The site examined here on a bacterial ferredoxin poses a mixed chemical problem: a binder must cover loops and short helices in which nonpolar side chains lie among acidic ones, and carboxylates are costly to withdraw from water. Single replacements in an antibody Fv were each compared with the best design so far, termed the reference. All structures and outcomes are computed predictions, and none was tested experimentally.

Target: MAFVVAEPCIKCKYTDCVEVCPVDCFHEGPNFLVIDPDECIDCTLCEPECPVTAIFREEELPEKWEHYTELNADLSQDWPVITEQKDPPPDADEWAEVEEKYEHLER

Starting Fv: VH: QITLKESGPTLVKPTQTLTLTCTFSGFSLATDIIMISWIRQPPGKALEWLALITDKKVLPNNPSLKSRLTVTKDTSKNQVVLTMTNMDPVDTATYYCARRAGGGYYDYWGQGTLVTVSS VL: DIQMTQSPSSLSTSVGDRVTITCRASQGIISRLAWYQQKPGKAPKLLIYEASTLQSGVASRFSGSGSGTDFTFTISSLQPEDVATYFCQQHRYYSATFGQGTKLEIK

Predicted structure:
Amino acid sequence: MAFVVAEPCIKCKYTDCVEVCPVDCFHEGPNFLVIDPDECIDCTLCEPECPVTAIFREEELPEKWEHYTELNADLSQDWPVITEQKDPPPDADEWAEVEEKYEHLER
Amino acid sequence: QITLKESGPTLVKPTQTLTLTCTFSGFSLATDIIMISWIRQPPGKALEWLALITDKKVLPNNPSLKSRLTVTKDTSKNQVVLTMTNMDPVDTATYYCARRAGGGYYDYWGQGTLVTVSS
Amino acid sequence: DIQMTQSPSSLSTSVGDRVTITCRASQGIISRLAWYQQKPGKAPKLLIYEASTLQSGVASRFSGSGSGTDFTFTISSLQPEDVATYFCQQHRYYSATFGQGTKLEIK
């Protein structure tokens, strides 16, 4: 089992989680991060680092976000690896508590 | 065969700095993905996790210990070093280094070294 | 921190008896619980992880069960070499916390 980046990350992309990943399994898109499930070693280090609580163990992922499991796997094949923390988008704080952000995902 | 061994002083005076070294064999800090923790056990008490070191970061247990703890690695010597400042008699414990498996449990432990803090 | 509470604190029983030790977490940890055996003057030995998975090389008389907050460790038929202190560890979070231990003795 691996960790999954879910909807709260969309439009926020704080990247605090990237700094603690020992295997660099995060991949970045324009406004979202994903975890490559084949590279993740289930080390648990990234979960508490996310300011918007967007990272879950696959088996703990809320039912409403179950589709993020496959989404992380698919997008990680296309998106480049991110190995160092970056500044979030300028409006990240405005989106931090916004719900139902799936329609805002940029591929 | 994976082994870990702690080394360092067994007696320290209050306020002094403790330095302990964990030496590994059977795997390499240079080529393997490694997660190593320092864990201590006061006599007759529960184990207490002190810190985790990975290839990227050190994660200390709590804020009060964070200011006293430094963990570093020496890849060429296959060693991890714990430095703990301002020792106090309550820090008397057996100190272990242990390998953290991916799921967060500890599958290989050093033999431990008892450190007594006393004047 | 997640507090781990074991019961009983000590136990004295006979060779061949079934031994049961419990561990309770102060909040839910799913099945992220490990059990260790520690003999006097020795380092802990991992017996069980993920609540019920037996570590390689560990005798089959040892078993574990539970999820959420309540966990049980069982020795199906106590052997003389099983005299030790047993303790649990939550591994749901990277800041591991350990139970205070149960000292097991033979009558």

Numbering is sequential along each chain rather than by an antibody scheme. Binder residues are marked VH or VL, and unmarked numbered residues belong to the target.

## Mutant 1: VH T54L

VH Thr54, in CDR-H2, only grazed Leu45. When T54L was introduced into the starting design, predicted binding declined. No reliable pose was obtained, so contacts could not explain the loss.

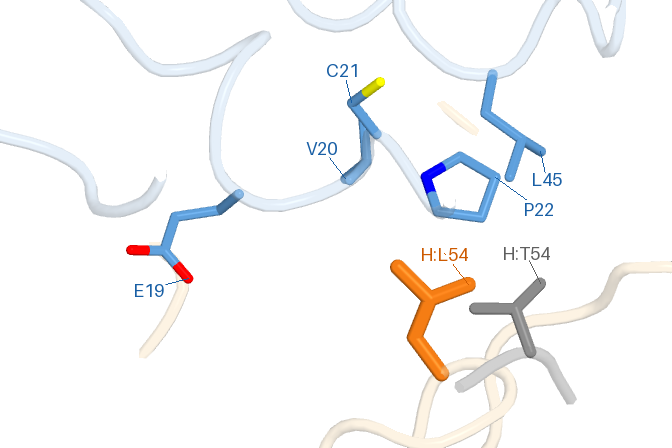
VH T54L near Pro22 and Leu45, with the old side chain gray, the new one orange and target residues blue. The close-ups each come from a single predicted structure, whose polar contacts are dashed; the description keeps to bonds found in a majority of the models.

## Mutant 2: VH M35V

VH Met35, in CDR-H1, rested against Cys43. With M35V introduced, the computed affinity fell. The mutant could not be placed with confidence, although valine may simply have been too short to preserve the contact.

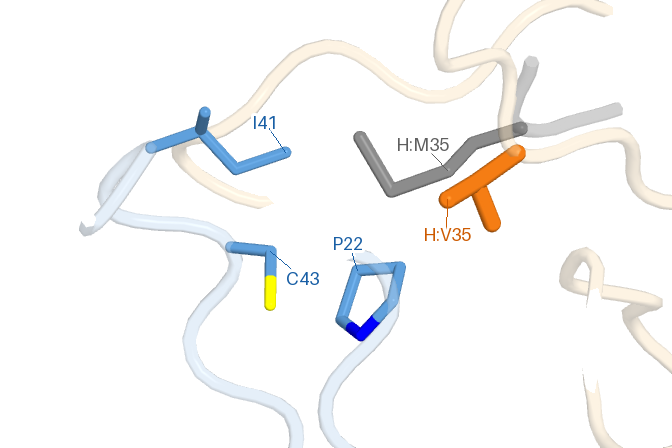
VH M35V with Pro22, Ile41 and Cys43.

## Mutant 3: VL R92N

VL Arg92, in CDR-L3, formed salt bridges with Glu47 and Glu60 and a backbone hydrogen bond to Arg57, whose positive charge lay near its own. R92N left the Fv about as good a predicted binder. Asparagine kept the backbone bond and added another hydrogen bond to Arg57. That bond and relief from charge repulsion may have offset the lost salt bridges. The reference stayed unchanged.

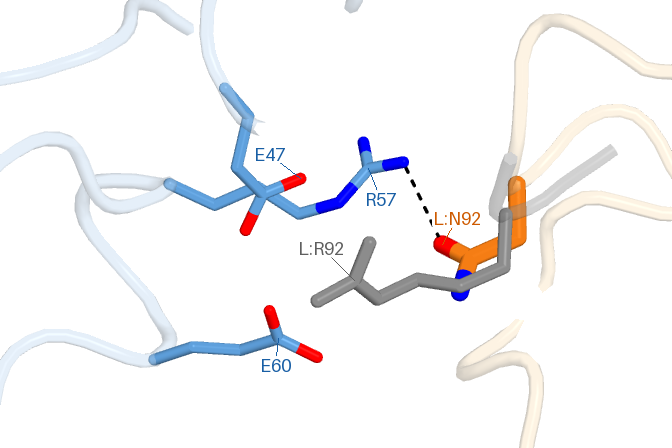
VL R92N with Glu47, Arg57 and Glu60.

## Mutant 4: VL I30Y

VL Ile30, in CDR-L1, lay against Glu60. For I30Y, binding was expected to increase, and this mutant became the reference. Tyrosine also met Glu60, perhaps covering it better with its broad ring. Elsewhere, VH Lys56 gained contact with Glu19 and VH Leu59 left Leu45, so the benefit may not have been purely local.

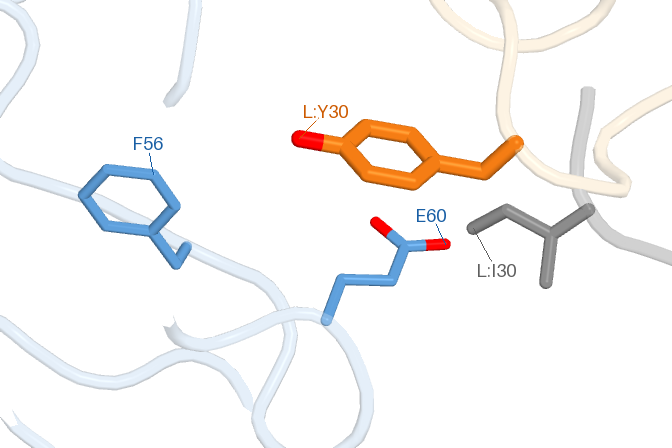
VL I30Y beside Phe56 and Glu60.

## Mutant 5: VL Y30K

The newly installed VL Tyr30 leaned on Glu60. When Y30K was introduced, modelled binding declined sharply. Lysine formed salt bridges with Glu47 and Glu60, but several contacts elsewhere disappeared, including that of VL Tyr94 with Pro48. The ion pairs apparently could not repay the loss of the ring and the disturbed packing.

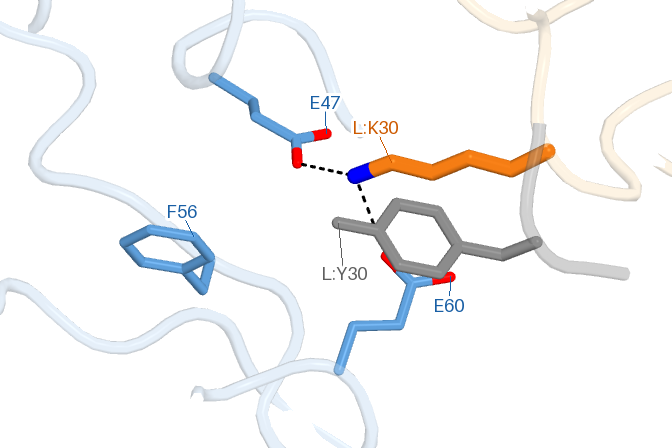
VL Y30K with Glu47, Phe56 and Glu60.

## Mutant 6: VH D55I

VH Asp55, in CDR-H2, had no persistent contact with the target. With D55I introduced, the predicted affinity rose, and the replacement was carried forward. Isoleucine only brushed Pro22, while VH Ile33 reached Ile41, VH Lys56 hydrogen-bonded to the Cys21 backbone and VH Lys57 left Val20. Removing a negative charge facing an acidic protein may have mattered as much as adding nonpolar surface.

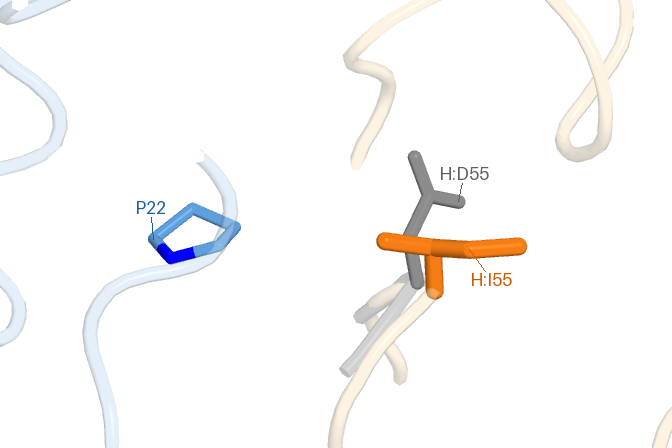
VH D55I beside Pro22.

## Mutant 7: VL R92Y

In the current reference, VL Arg92 made only glancing contact with Thr44 and Glu47. R92Y left predicted binding about the same and was not retained. Tyrosine touched those residues just as lightly, suggesting, as asparagine had, a tolerant position.

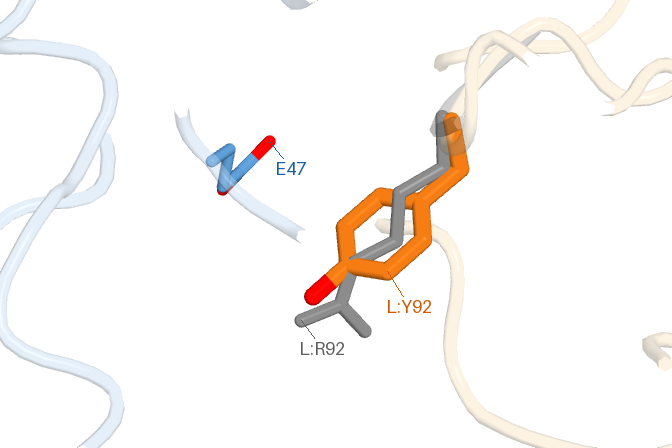
VL R92Y beside Glu47.

## Mutant 8: VH R100M

VH Arg100, in CDR-H3, hydrogen-bonded to Thr44 and the Cys43 backbone. For R100M, binding was expected to increase, making this mutant the reference. Methionine merely skimmed Cys43 and Leu45, but VH Ile55 settled onto Pro22 and VL Arg32 onto Phe3. The arginine's hydrogen bonds may not have repaid the cost of desolvating its charge beside a largely nonpolar patch.

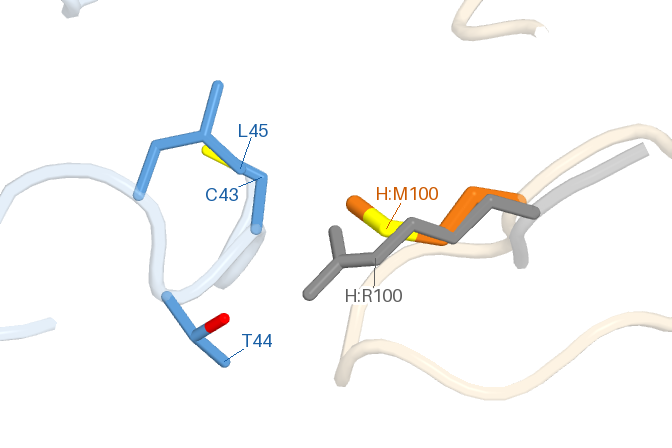
VH R100M with Cys43, Thr44 and Leu45.

## Mutant 9: VL Y30K

VL Tyr30, still against Glu60, was again replaced by lysine. When Y30K entered the updated reference, predicted binding declined steeply. Lysine paired with Glu47 alone, and VH contacts shifted, with VH Met35 leaving Cys43 and VH Leu52 leaving Leu45. In both backgrounds, charge pairing here seemed to come at the expense of packing elsewhere.

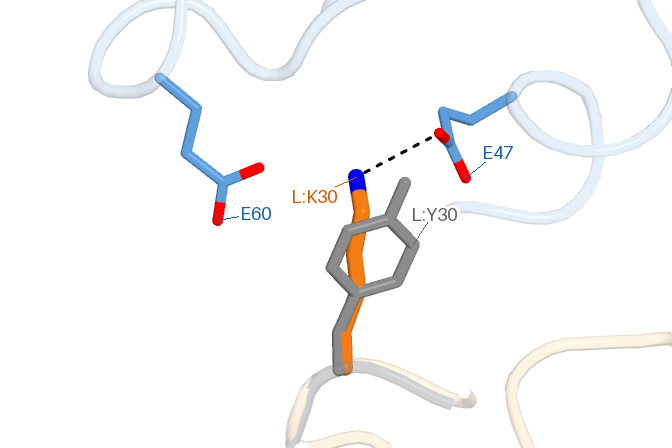
VL Y30K with Glu47 and Glu60, the previous binder superposed on the new pose.

## Mutant 10: VL Y93F

VL Tyr93, in CDR-L3, sat against Pro48. With Y93F introduced, the computed affinity held steady, and tyrosine was kept. Phenylalanine preserved the contact, implying that the hydroxyl contributed little.

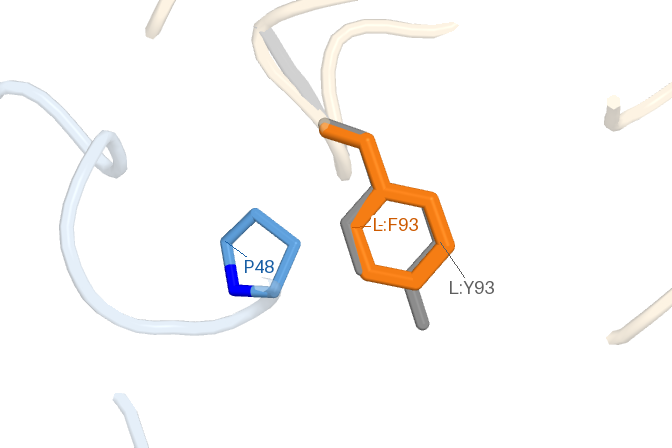
VL Y93F beside Pro48.

## Mutant 11: VL Y93W

The same VL Tyr93 ring on Pro48 was enlarged to tryptophan. Y93W gave a comparably good predicted binder and was not adopted. Tryptophan still covered Pro48, although VL Arg32 lost Phe3. Any of these aromatic faces appeared adequate for the proline.

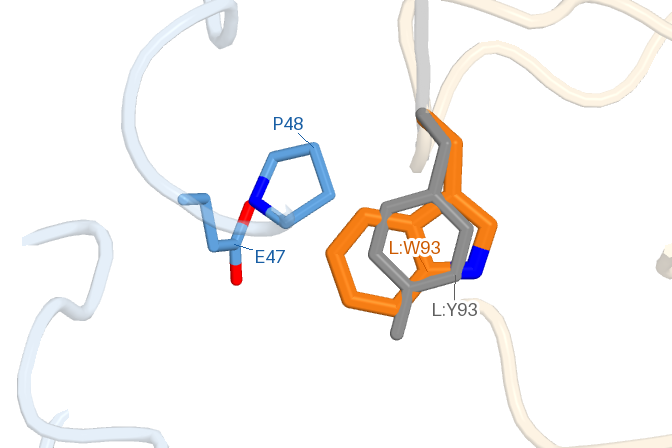
VL Y93W with Glu47 and Pro48.

## Mutant 12: VL Y94K

VL Tyr94, in CDR-L3, contacted Leu45 and Pro48 and hydrogen-bonded to Glu49. For Y94K, binding was expected to decrease greatly. Lysine retained Leu45 and formed a salt bridge with Glu49 but lost Pro48. A flexible, charged chain was probably a poor substitute for a ring spanning both nonpolar residues.

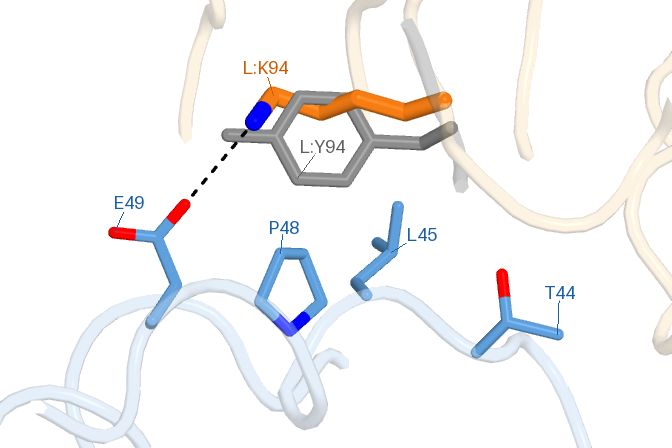
VL Y94K with Leu45, Pro48 and Glu49.

## Mutant 13: VH K56W

VH Lys56, in CDR-H2, hydrogen-bonded to the backbones of Val18, Cys21 and Thr83, lay along Glu19 and formed a salt bridge with Asp24. When K56W was introduced, modelled binding declined severely. Tryptophan rested on Pro22 with none of those polar interactions, and neighboring contacts rearranged. An indole presumably could not replace a compact ammonium group among carbonyls and a carboxylate.

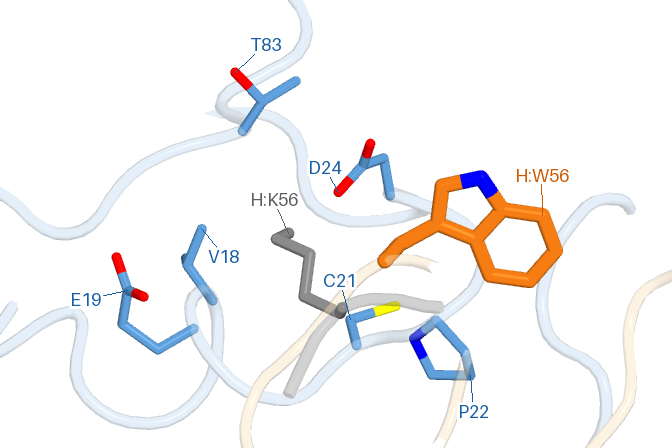
VH K56W with Val18, Cys21, Pro22, Asp24 and Thr83.

## Mutant 14: VH T54I

VH Thr54 lightly touched Pro22 and Leu45. With T54I introduced, the predicted affinity fell far below that of the reference. Isoleucine engaged Leu45, but VH Leu52 lost that residue, VH Ile55 lost Pro22 and VH Lys56 lost its bond to Val18. Together with T54L, this suggested that larger nonpolar side chains crowd the loop, or that the threonine hydroxyl supports its shape.

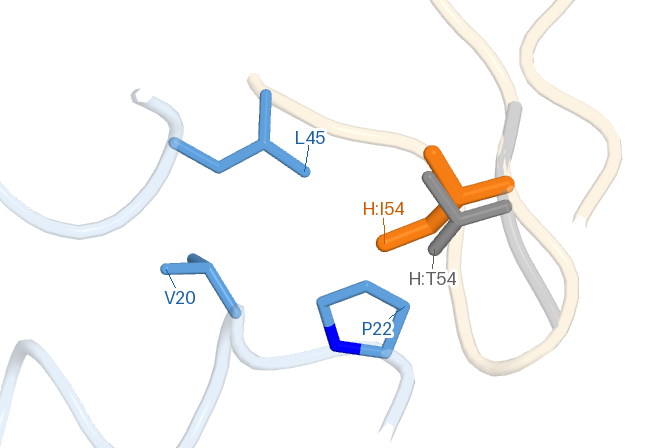
VH T54I with Val20, Pro22 and Leu45.

## Mutant 15: VL Y94M

VL Tyr94, spanning Leu45, Pro48 and Glu49, was changed to methionine. Y94M left the Fv a much weaker predicted binder. Methionine kept only Leu45, and several other contacts shifted. Since neutral and charged chains both fared poorly, the ring, perhaps with its hydroxyl, was the likely requirement.

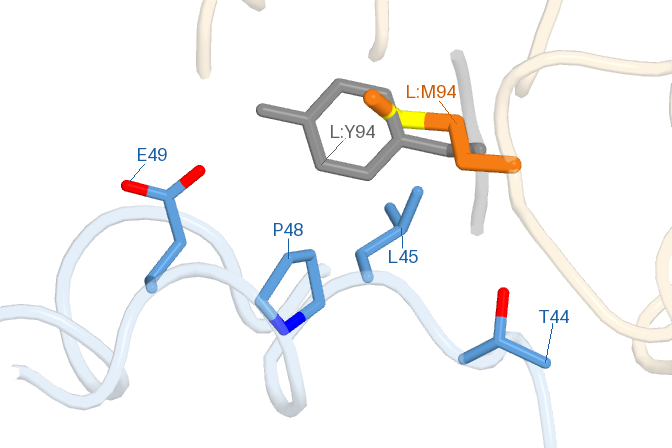
VL Y94M with Leu45, Pro48 and Glu49.

## Mutant 16: VH G102E

VH Gly102, in CDR-H3, made marginal contact with Ile41, Asp42 and Cys43. For G102E, binding was expected to stay level with the reference, which was kept. Glutamate scarcely met Ile41 and Asp42, and VH Lys56 lost its bond to Cys21. The carboxylate may have remained solvated enough to cost little.

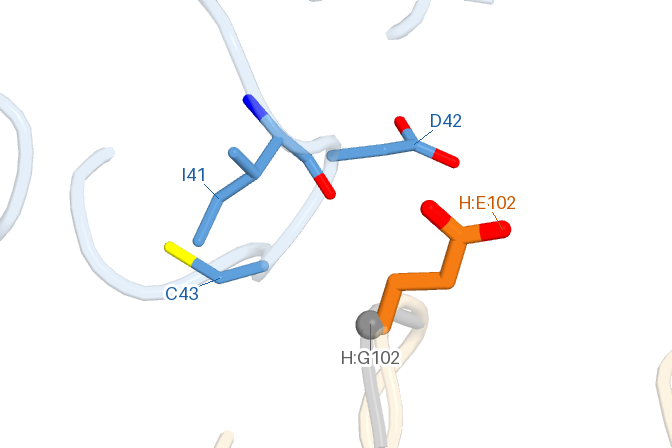
VH G102E with Ile41, Asp42 and Cys43.

## Mutant 17: VH G103M

VH Gly103, also in CDR-H3, shared a main-chain hydrogen bond with Asp42. When G103M was introduced, predicted binding held steady, and glycine was retained. The bond disappeared and VL Glu50 approached the like-charged Glu59, but light methionine contacts with Asp42, Thr44 and Arg57 may have compensated.

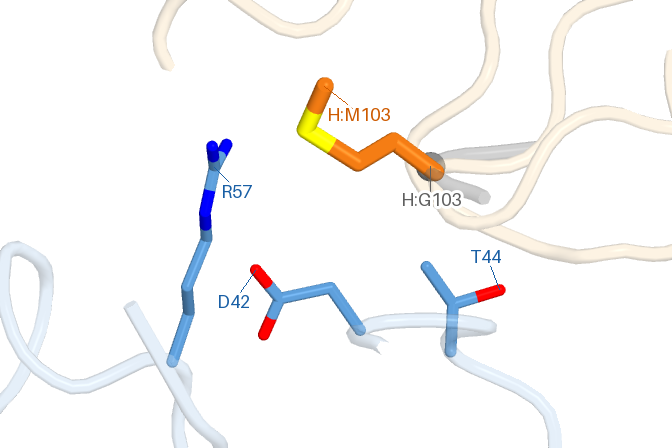
VH G103M with Asp42, Thr44 and Arg57.

## Best design and preferences of the site

The best design, VL I30Y + VH D55I + VH R100M, was predicted to bind far better than the starting Fv, with moderate confidence in the modelled interface.

Final Fv: VH: QITLKESGPTLVKPTQTLTLTCTFSGFSLATDIIMISWIRQPPGKALEWLALITIKKVLPNNPSLKSRLTVTKDTSKNQVVLTMTNMDPVDTATYYCARMAGGGYYDYWGQGTLVTVSS VL: DIQMTQSPSSLSTSVGDRVTITCRASQGIYSRLAWYQQKPGKAPKLLIYEASTLQSGVASRFSGSGSGTDFTFTISSLQPEDVATYFCQQHRYYSATFGQGTKLEIK

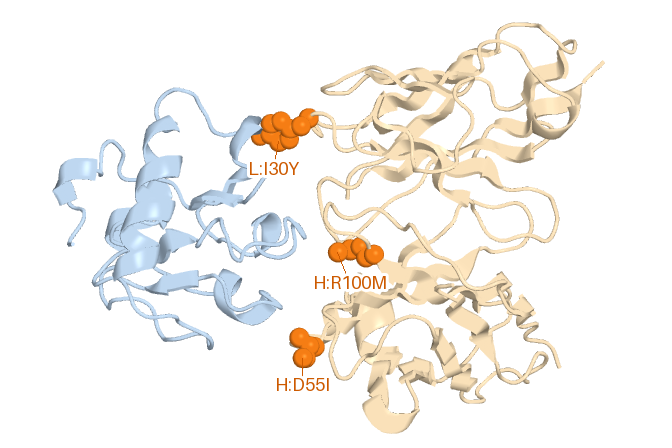
The final complex, with the target pale blue, the binder pale orange and side chains differing from the start as orange spheres.

The predictions favor nonpolar coverage of Pro22, Ile41, Cys43, Leu45 and Pro48, together with a well-placed charge: VH Lys56, among backbone carbonyls and Asp24. They favor tyrosine at VL 94 across Leu45, Pro48 and Glu49, tyrosine at VL 30 against Glu60, and an aromatic ring at VL 93. In VH, they prefer methionine to valine at 35, threonine at 54, and uncharged, nonpolar side chains at 55 and 100. VL 92, VH 102 and VH 103 tolerated the replacements tried without predicted gain.

The models argue against larger aliphatic residues at VH 54, aromatic bulk at VH 56, and loss of the ring at VL 94. Although the target is acidic, they also disfavor trading the tyrosine at VL 30 or VL 94 for lysine, even when a new salt bridge forms.